This site sets an antibody a problem of mixed chemistry. Much of it is made of loops, where hydrophobic side chains lie beside charged groups and exposed backbone, so a binder has to cover the greasy patches without leaving the polar groups unpaired. The target is an NAD(P)-dependent oxidoreductase from Corynebacterium frankenforstense, possibly a single domain of it, and the binder is an antibody Fv. All structures and outcomes here come from computation, and none has been measured in an assay.

Target sequence: MKFAVIGANGKAGSRIAAEATSRGHDVTAVTTIADALAGTDARLIVVGCAGSLFIDEAHSTMLAETPDFPEAFLPVARGQIRQLETLRGREDVRWTFISPAADFRADGERTGSYVQAGEEFTTDAEGVSAISYADYAVGLVDEAEAEGDAAHVNERITLVVQCAPSSCTRRGPACRTGPSRRSCSRRGRPPGAAARNRG

Starting design: VH: QVQLVQSGSELKKPGASVKVSCKASGYTFTHYDIHWVRQAPGQGLEWMGWIRPGDGLTTYADDFKGRFVFSLDTSVSTAYLQISSLKAEDTAVYYCARSSIGFGTFHYWGQGTLVTVSS VL: DIVMTQSPLSLPVTPGEPASISCKSSQSLYSDSYNASALAWYLQKPGQSPQLLIYWASLRASGVPDRFSGSGSGTDFTLKISRVEAEDVGVYYCKQDRPSFAFGQGTKLEIK

In silico complex, binder last:
Amino acid sequence: MKFAVIGANGKAGSRIAAEATSRGHDVTAVTTIADALAGTDARLIVVGCAGSLFIDEAHSTMLAETPDFPEAFLPVARGQIRQLETLRGREDVRWTFISPAADFRADGERTGSYVQAGEEFTTDAEGVSAISYADYAVGLVDEAEAEGDAAHVNERITLVVQCAPSSCTRRGPACRTGPSRRSCSRRGRPPGAAARNRG
Amino acid sequence: QVQLVQSGSELKKPGASVKVSCKASGYTFTHYDIHWVRQAPGQGLEWMGWIRPGDGLTTYADDFKGRFVFSLDTSVSTAYLQISSLKAEDTAVYYCARSSIGFGTFHYWGQGTLVTVSS
Amino acid sequence: DIVMTQSPLSLPVTPGEPASISCKSSQSLYSDSYNASALAWYLQKPGQSPQLLIYWASLRASGVPDRFSGSGSGTDFTLKISRVEAEDVGVYYCKQDRPSFAFGQGTKLEIK
């Protein structure tokens, strides 16, 4: 199985990536790698951002477009939005854009547990949007290994930890009861939408 | 202009109930979270929990599970805090505040509602 | 739960002098997504509701004078006022902006 990952840099690489993104170099890198993979069966996985997630069912407003989104964070968020827009125009490469939760934690535990959802800002049953790097990596590798209809080829997805880190047990009955109406039927158009999608 | 306008002060006896309102204007009500914050006389700020108007999801801080209930009327862009079985120690100013979905910073606050519980 | 500890709790100052308030969290508030820490500062002037001064540790809210600045990362944060004015009196609160949210105890700034 062949795949390439964009955005898997460490903290030093993240600072260089942030500067390059603010100058628009992020689109060039995505286009160059997409061109190299075009027409092959290799997967292209892009580490996205929460800023590109829609906050409404009409998909009219992204998180980065809300008035309270800090101006200092806009250059990176806009760069990743441009990456996503570039990829949406490509059908000749097998891409997947994976947005982490709003709170992406480098030093969080690996639990092996996450909720996968689509285009919309997603939280656990207590309204918390968080994921560790370790759990994000689990979800990324699971997606890269997915085959057939289980793969989210040419789609954007998001990953969120199932429960708030400090008190997920016994406090999220709605999450554990998982009444399909709340999560599945609301976004039931795409196959494989996570049952906990609430957007 | 974003505004959060709260209902007026309340004087209640122990055992009664009170319902404080927070009417929002100047923004799309369902795109932001509403938080409730308590300040007892002479004390600091205490986060009580939040409600998300977009889907009705609520979260309460541990000390506020039980007698404190958050609710909404989205048709009039209003959030409510109801306190049942009032105790003297519930005497406080109650604030509503708004944050962006996904972030926890309180950019806008209501003016506060004084609830006094006295025999 | 994340515990927020402020010092000092009382801060008498002379107008025109600088002031500095410390806030410490029991856990890191750093977010790699934003390369910034989720820490806010609020001022509650006498008889008023709180108002946002600083968020993400160092970003000034709209309309806040540039004599206010925030610094720090991870667990240790500082609010500085370069020259205190009479209108700056009130209680200053730090708040960690992660669920579940928590305020510091407050620092009362008074004119000597």
């Amino acid at each position: 199985m062949k795949f390439a990952v964009i955005g898997a840099n460490g903290k030093a690489g993240s600072r260089i990536a942030a500067e390059a993104t603010s100058r628009g170099h992020d689109v060039t890198a995505v286009t160059t790698i997409a061109d190299a993979l075009a027409g092959t069966d290799a997967r292209l996985i892009v580490v996205g951002c929460a800023g590109s997630l829609f906050i409404d069912e009409a998909h009219s407003t992204m998180l980065a477009e809300t008035p309270d989104f800090p101006e200092a964070f806009l250059p990176v968020a806009r760069g990743q939005i441009r990456q996503l827009e570039t990829l949406r125009g490509r059908e000749d490469v097998r891409w997947t854009f994976i947005s982490p939760a709003a709170d992406f934690r480098a030093d969080g535990e690996r639990t092996g547990s996450y909720v996968q959802a689509g285009e919309e800002f997603t939280t656990d049953a207590e309204g918390v949007s968080a994921i560790s790097y370790a759990d994000y990596a689990v979800g990324l590798v699971d997606e890269a290994e997915a085959e057939g209809d289980a793969a989210h080829v040419n789609e954007r997805i998001t990953l969120v930890v199932q429960c708030a880190p400090s008190s997920c047990t016994r406090r999220g009955p709605a999450c554990r009861t998982g009444p399909s109406r709340r999560s599945c039927s609301r976004r039931g158009r795409p196959p494989g939408a996570a049952a906990r999608n609430r957007g | 202009q974003v505004q959060l306008v709260q209902s007026g002060s309340e004087l209640k006896k122990p055992g009664a109930s009170v319902k404080v309102s927070c009417k929002a204007s100047g923004y799309t009500f369902t795109h932001y979270d509403i938080h409730w914050v308590r300040q007892a006389p002479g004390q600091g700020l205490e986060w009580m929990g939040w409600i998300r108007p977009g889907d009705g999801l609520t979260t309460y801080a541990d000390d506020f599970k039980g007698r404190f209930v958050f609710s909404l009327d989205t048709s009039v862009s209003t959030a409510y805090l109801q306190i049942s079985s009032l105790k003297a120690e519930d005497t406080a100013v109650y604030y509503c505040a708004r944050s962006s979905i996904g972030f926890g910073t309180f950019h806008y606050w209501g003016q506060g509602t004084l609830v006094t519980v006295s025999s | 739960d994340i515990v927020m500890t402020q010092s000092p709790l009382s801060l008498p100052v002379t107008p025109g002098e600088p002031a500095s308030i410390s806030c410490k969290s029991s856990q890191s508030l750093y977010s790699d997504s934003y390369n910034a820490s989720a820490l806010a500062w609020y001022l509650q002037k006498p008889g008023q509701s709180p108002q946002l001064l600083i968020y993400w540790a160092s970003l000034r809210a709209s309309g806040v004078p540039d004599r206010f600045s925030g610094s720090g990362s991870g667990t240790d944060f500082t609010l500085k006022i370069s020259r205190v004015e009479a209108e700056d009196v009130g209680v200053y609160y730090c708040k960690q902006d992660r669920p579940s949210f928590a305020f510091g105890q407050g620092t009362k700034l008074e004119i000597k």

Residues are numbered sequentially along each chain, not by an antibody scheme. At the start, the heavy chain touches target Ile55, Asp68 and the Ala125–Gly127 loop, while the light chain covers target Pro70 and Phe73 and pairs with Asp103. Each variant is built on the working design, the best so far, and compared with it.

## Heavy-chain H31Y, Y32W and R98K

With these mutations in place, the binder is predicted to match the working design, and they are not kept. Heavy-chain Tyr31 rests on target Ile55 as histidine did, and Trp32 lies against target Pro67 and Asp68, which tyrosine only grazed. Heavy-chain Lys98, however, loses arginine's salt bridge to Asp68. The added packing may offset the lost charge pair.

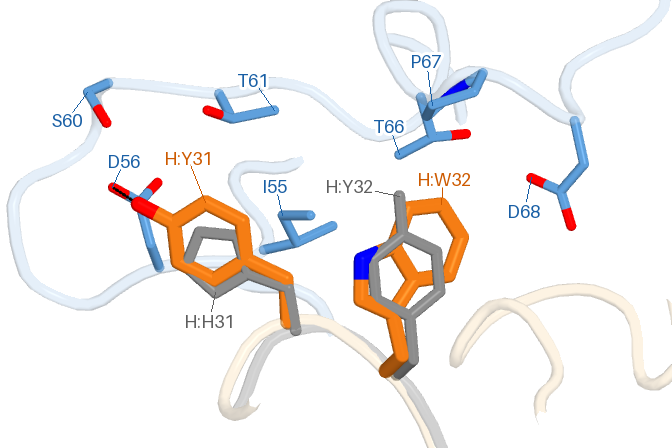
Heavy-chain H31Y and Y32W near target Ile55, Pro67 and Asp68, with old side chains in gray, new ones in orange and target residues in blue. In every panel, a dashed line is a polar contact in that particular model; the text counts only contacts that most of the models share.

## Heavy-chain R52Y and Y108F, light-chain Y34F

Given these mutations, the binder is expected to bind no differently, so the working design stays. Light-chain Phe34 keeps tyrosine's contacts with target Phe69 and Phe73 and adds Ala102, suggesting that the ring matters more than the hydroxyl. Heavy-chain positions 52 and 108 make little or no contact before or after.

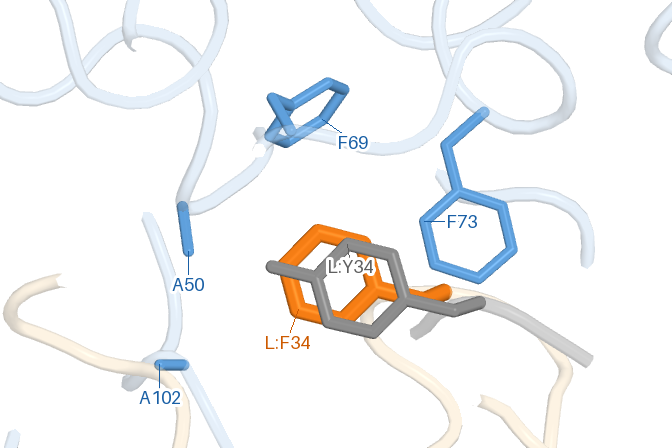
Light-chain Y34F beside target Phe69, Phe73 and Ala102.

## Heavy-chain D55Y, R98K and S100F

This variant is predicted to engage the target far less strongly than the working design and is dropped. It cannot be placed reliably, so its contacts are unknown. Heavy-chain Asp55 was peripheral, but Arg98 and Ser100 both made polar bonds to target Asp68, and neither bond is assured with lysine and phenylalanine. Since R98K was tolerated earlier, losing both partners, or fitting in a bulky ring, may be the difficulty.

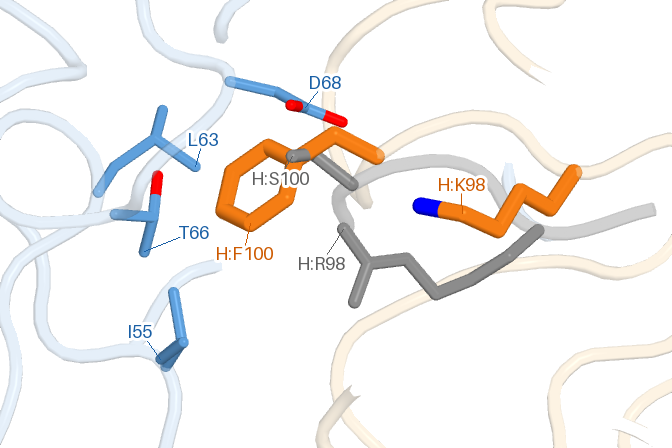
Heavy-chain S100F and R98K with target Leu63, Thr66 and Asp68.

## Heavy-chain H31Y, G54D and H107F

Relative to the working design, these mutations strengthen the predicted association, and all are carried forward. Heavy-chain Tyr31 extends from target Ile55 to Asp56, Phe107 takes over histidine's packing against target Asp68, and position 54 still has no stable contact. As the binder shifts, heavy-chain Ile101 replaces Phe103 on target Leu63, and light-chain Ser31 hydrogen-bonds to target Asp103. The larger rings may fit better, but H31Y also appeared in a neutral variant, and no mutation can be credited alone.

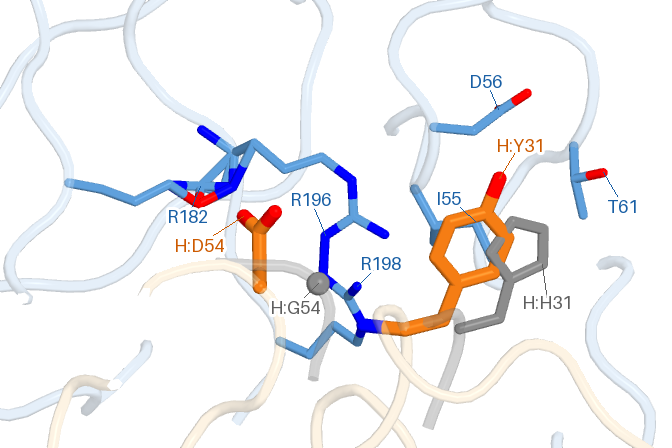
Heavy-chain H31Y and G54D with target Ile55, Asp56 and Arg198.

## Heavy-chain L57S, light-chain S33T and Y55R

These mutations appear to impair predicted binding severely and are discarded. No trustworthy complex emerges. In the working design, heavy-chain Leu57 leans on target Glu126, light-chain Ser33 hydrogen-bonds to the backbone of target Ala102 and Phe104, and light-chain Tyr55 covers target Pro70. Shrinking the leucine, branching the serine or replacing the ring with a charge could each disturb the fit.

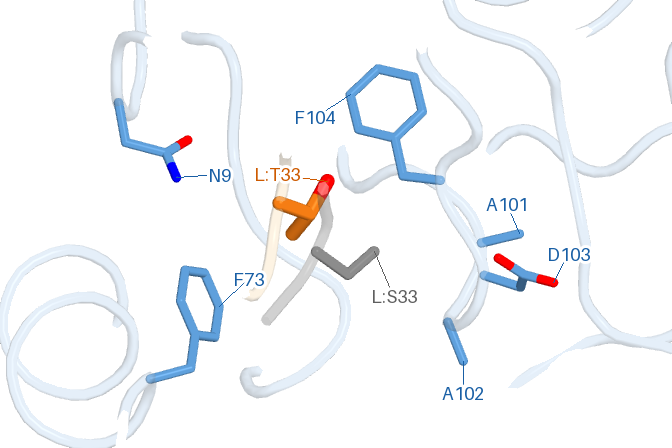
Light-chain S33T near target Ala102, Asp103 and Phe104.

## Light-chain Y30D, D32V and Y55K

If these mutations are introduced, binding is expected to weaken greatly, and the working design stands. Light-chain Asp30 loses tyrosine's contact with target Lys11, while Val32 preserves the backbone bond to target Phe104 and the packing on Tyr133. Light-chain Lys55 forms a salt bridge with target Glu71, but both it and light-chain Leu59 leave target Pro70. Aromatic rings stack well on proline, and an exposed charge pair is probably a poor substitute.

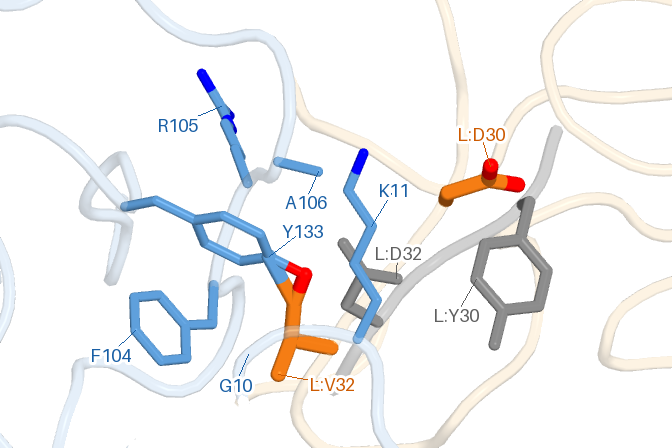
Light-chain D32V and Y30D with target Lys11, Phe104 and Tyr133.

## Heavy-chain G56S, L57E and F103L

With these mutations in place, the binder is predicted to underperform the working design, so they are set aside. Heavy-chain Leu57 packed against target Glu126, whereas Glu57 only brushes Ala125, perhaps because the two glutamates repel. Heavy-chain positions 56 and 103 lack stable contacts in either design.

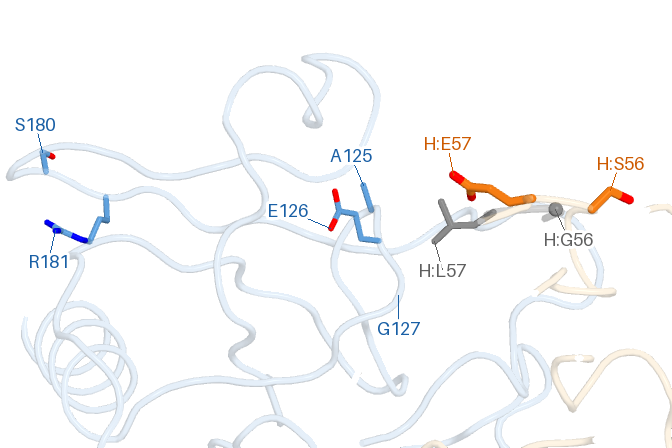
Heavy-chain L57E and G56S beside target Ala125, Glu126 and Gly127.

## Heavy-chain D54Q and Y108F, light-chain Y34E

Given these mutations, the binder is predicted to bind worse, and none is retained. Light-chain Glu34 still touches target Phe73 but loses Phe69, and a carboxylate seems ill suited to this aromatic patch. Heavy-chain Gln54 gains a hydrogen bond to the backbone of target Ile55, and Phe108 remains marginal. The binder also shifts, taking heavy-chain Ile101 off target Leu63.

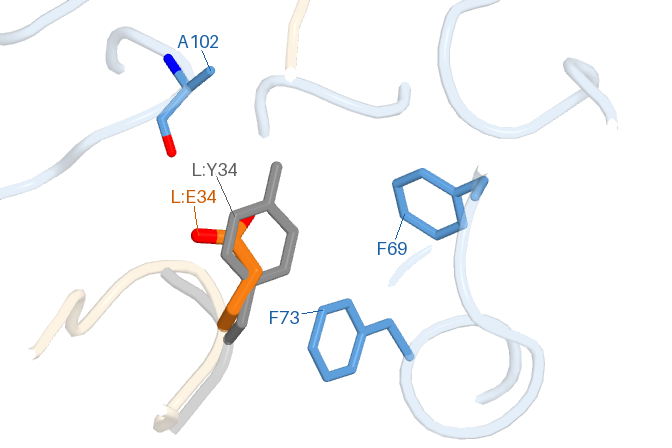
Light-chain Y34E with target Phe69, Phe73 and Ala102.

## Heavy-chain S100Q and G102D, light-chain S33Y

This variant is predicted to engage the target less strongly and is not adopted. Each new side chain reaches further. Heavy-chain Gln100 hydrogen-bonds to target Thr66 and the Phe69 backbone, and Asp102 meets target Leu63 and Phe121. Light-chain Tyr33 trades serine's backbone bonds for packing on target Cys49 and Phe104 and a bond to Gln80. Placing a charge against hydrophobic residues, as heavy-chain Ile101 loses target Leu63, may outweigh these gains.

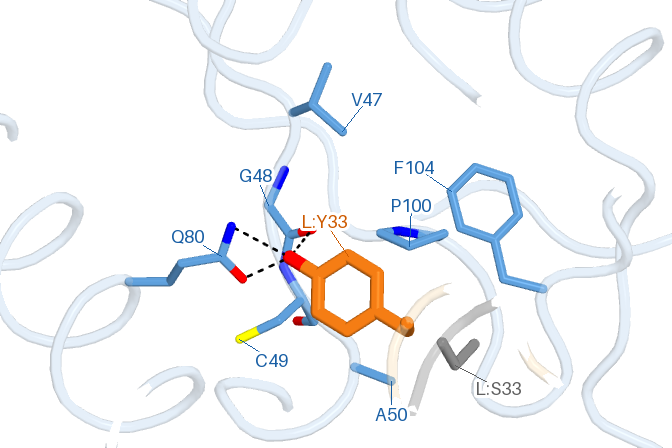
Light-chain S33Y among target Cys49, Gln80 and Phe104.

## Heavy-chain G104H, light-chain S31I and D97N

Relative to the working design, these mutations strengthen the modelled association, and the variant becomes the new working design. The contacts do not explain why. Light-chain Ile31 gives up serine's hydrogen bond to target Asp103, and neither heavy-chain position 104 nor light-chain position 97 holds the target before or after. In the shifted complex, light-chain Asp32 and Ser33 also lose bonds to the target backbone. An effect on loop shape is possible.

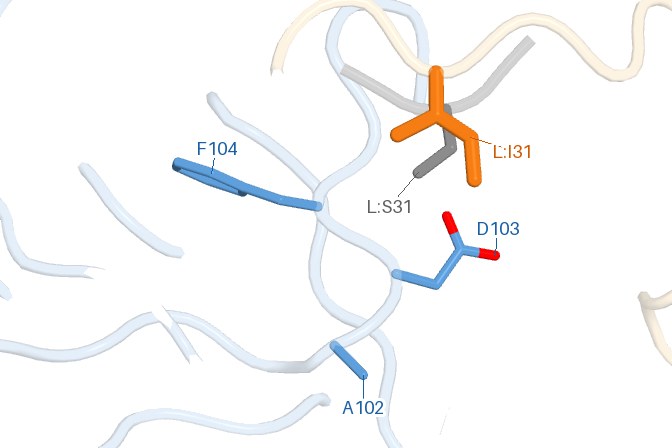
Light-chain S31I near target Ala102, Asp103 and Phe104.

## Heavy-chain L57Y

L57Y appears to impair predicted binding and is rejected. Heavy-chain Leu57 sits against target Ala125 and Glu126, while tyrosine only skims Ala125. As the sole mutation, it suggests that a compact aliphatic side chain fits this loop better than a long, flat ring.

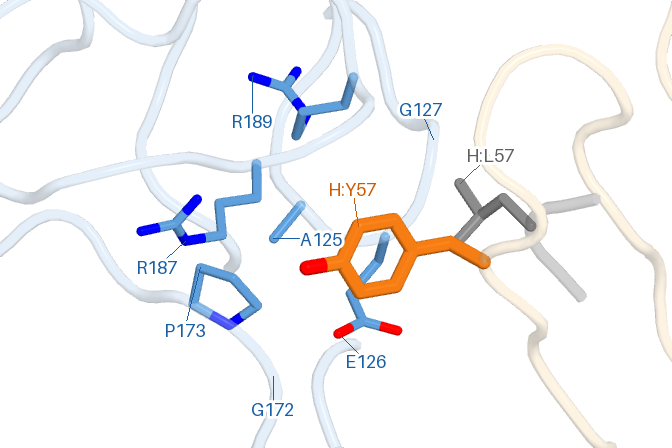
Heavy-chain L57Y beside target Ala125, Glu126 and Gly127.

## Heavy-chain H104L

If H104L is introduced, binding is expected to weaken, so histidine stays. Neither side chain has a lasting target contact, but the binder moves and heavy-chain Leu57 loses target Ala125. Histidine may help indirectly by shaping the heavy-chain CDR3 loop.

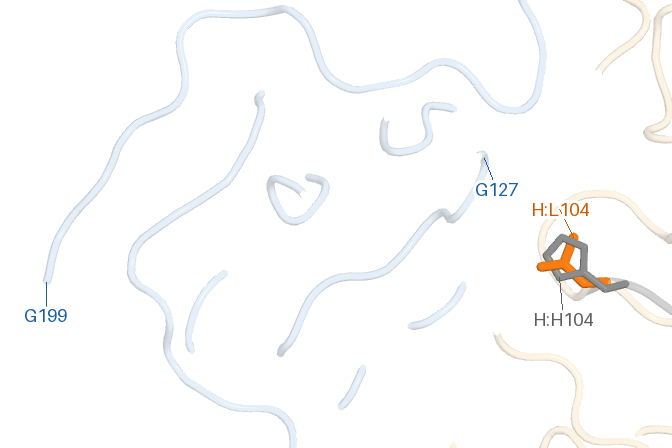
Heavy-chain H104L with target Gly127 and Gly199.

## Heavy-chain L57I and Y108I, light-chain I31R

With these mutations in place, the binder is predicted to fall short of the working design, which remains unchanged. Light-chain Arg31 gains a salt bridge to target Asp103 and a bond to the Ala102 backbone, where isoleucine made only a glancing contact. However, heavy-chain Ile57 keeps only target Glu126, Ile108 loses a faint contact with target Asp68, and light-chain Leu59 slips off target Pro70. The new polar bonds may not repay the lost packing.

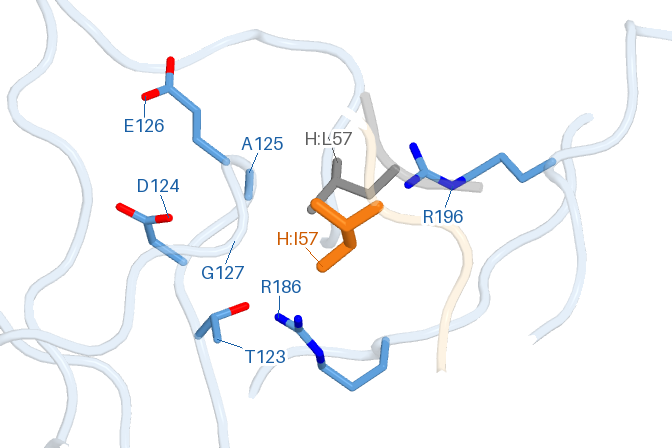
Heavy-chain L57I along target Ala125, Glu126 and Gly127.

## Heavy-chain W50L and F107R, light-chain D32F

Given these mutations, the binder is expected to bind worse, and they are not kept. Heavy-chain Arg107 forms a salt bridge with target Asp68, but heavy-chain Arg98 loses its own, so one partner simply replaces another. Heavy-chain Leu50 touches target Glu126 instead of Gly127, which tryptophan covered. Light-chain Phe32 meets target Ala106 but gives up aspartate's contact with Lys11 and hydrogen bond to Tyr133. Any of these exchanges could contribute.

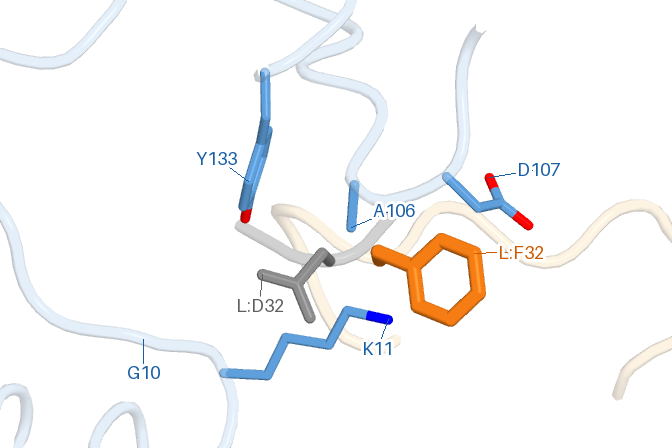
Light-chain D32F with target Lys11, Ala106 and Tyr133.

## Light-chain Y30F

The Y30F variant is predicted to engage the target about as strongly as the working design and is not adopted. Light-chain Phe30 rests on target Lys11, which Tyr30 no longer touches steadily in the working design. Neither this contact nor the hydroxyl seems to matter much.

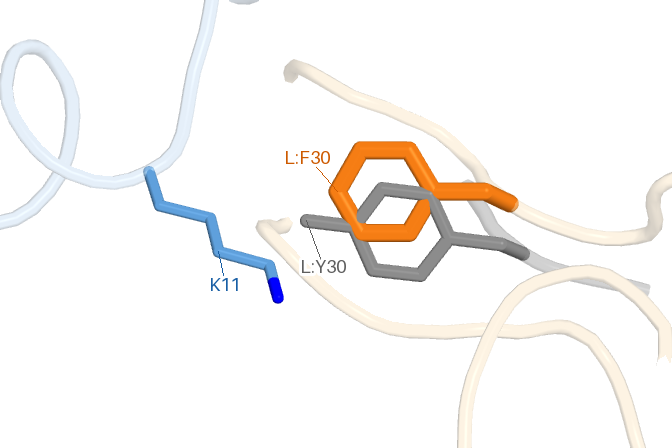
Light-chain Y30F beside target Lys11.

## Heavy-chain D33N, D54G and L57I

Relative to the working design, these mutations leave the predicted association about the same, and they are not carried forward. Heavy-chain Ile57 keeps leucine's contacts with target Ala125 and Glu126 and adds Gly127, while positions 33 and 54 stay out of contact. At target Asp68, heavy-chain Arg98 loses its salt bridge as Ser100 gains a hydrogen bond. Isoleucine thus seems acceptable at position 57 in this setting, and Asp54 may be dispensable.

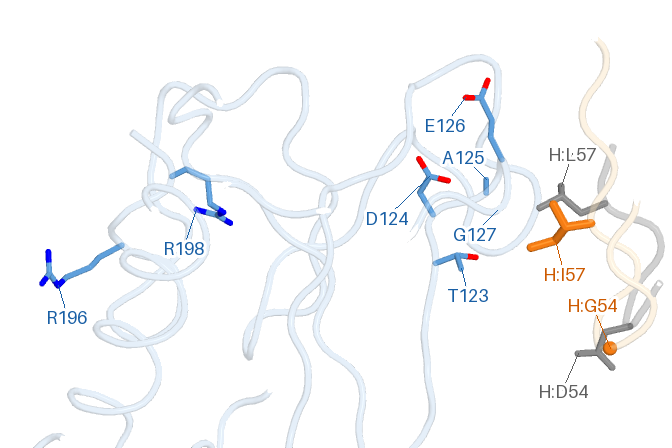
Heavy-chain L57I and D54G with target Ala125, Glu126, Gly127 and Arg198.

## Heavy-chain S99A

S99A appears to improve predicted binding and is kept. Neither serine nor alanine makes a stable target contact, so the interface offers no direct explanation. Removing the hydroxyl may help the base of the heavy-chain CDR3 loop settle between Arg98 and Ser100, which both meet target Asp68.

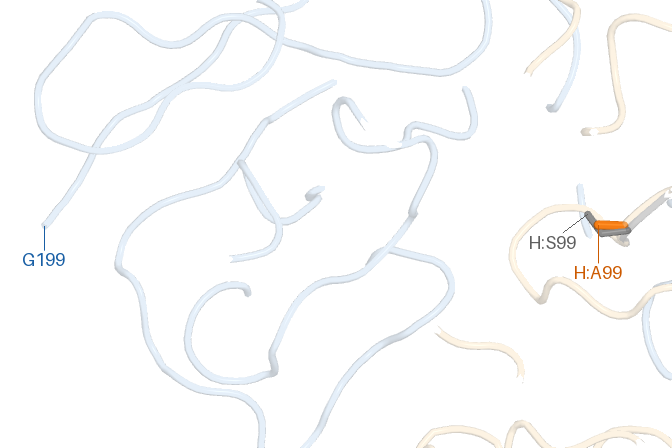
Heavy-chain S99A with target Gly199.

## The resulting design and what the site favors

The best design carries heavy-chain H31Y, G54D, S99A, G104H and H107F with light-chain S31I and D97N. It is predicted to bind far better than the starting design, with a confidently modelled interface.

Final design: VH: QVQLVQSGSELKKPGASVKVSCKASGYTFTYYDIHWVRQAPGQGLEWMGWIRPDDGLTTYADDFKGRFVFSLDTSVSTAYLQISSLKAEDTAVYYCARASIGFHTFFYWGQGTLVTVSS VL: DIVMTQSPLSLPVTPGEPASISCKSSQSLYIDSYNASALAWYLQKPGQSPQLLIYWASLRASGVPDRFSGSGSGTDFTLKISRVEAEDVGVYYCKQNRPSFAFGQGTKLEIK

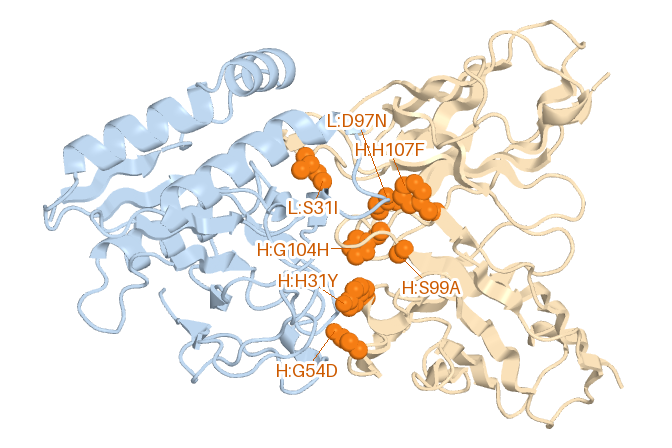
The whole final complex, with the target in pale blue, the binder in pale orange and the side chains that differ from the start as orange spheres.

The predictions favor hydrophobic cover for target Pro70 and Phe73, supplied by light-chain Tyr34, Ala36, Tyr55, Trp56 and Leu59. On the heavy chain, Tyr31 and Ile101 cover target Ile55, with Ile101 also reaching Leu63 and Phe121. The target's Ala125–Val128 loop is matched by heavy-chain Trp50, a backbone hydrogen bond from Thr59, and leucine or possibly isoleucine at position 57.

Among polar sites, target Asp68 is met by heavy-chain Arg98, the small Ser100 and the ring of Phe107, although that salt bridge is absent from some equally good variants. Light-chain Arg98 pairs with target Asp103, and light-chain Asp32 bonds to target Tyr133. Away from direct contact, single mutations favor heavy-chain alanine over serine at 99 and histidine over leucine at 104.

The predictions argue against tyrosine at heavy-chain 57. Less certainly, because the mutations came in groups, they disfavor polar residues there, charges at light-chain 34 and 55, and larger side chains at heavy-chain 100 or light-chain 33. New salt bridges and hydrogen bonds are best not bought at the cost of existing packing.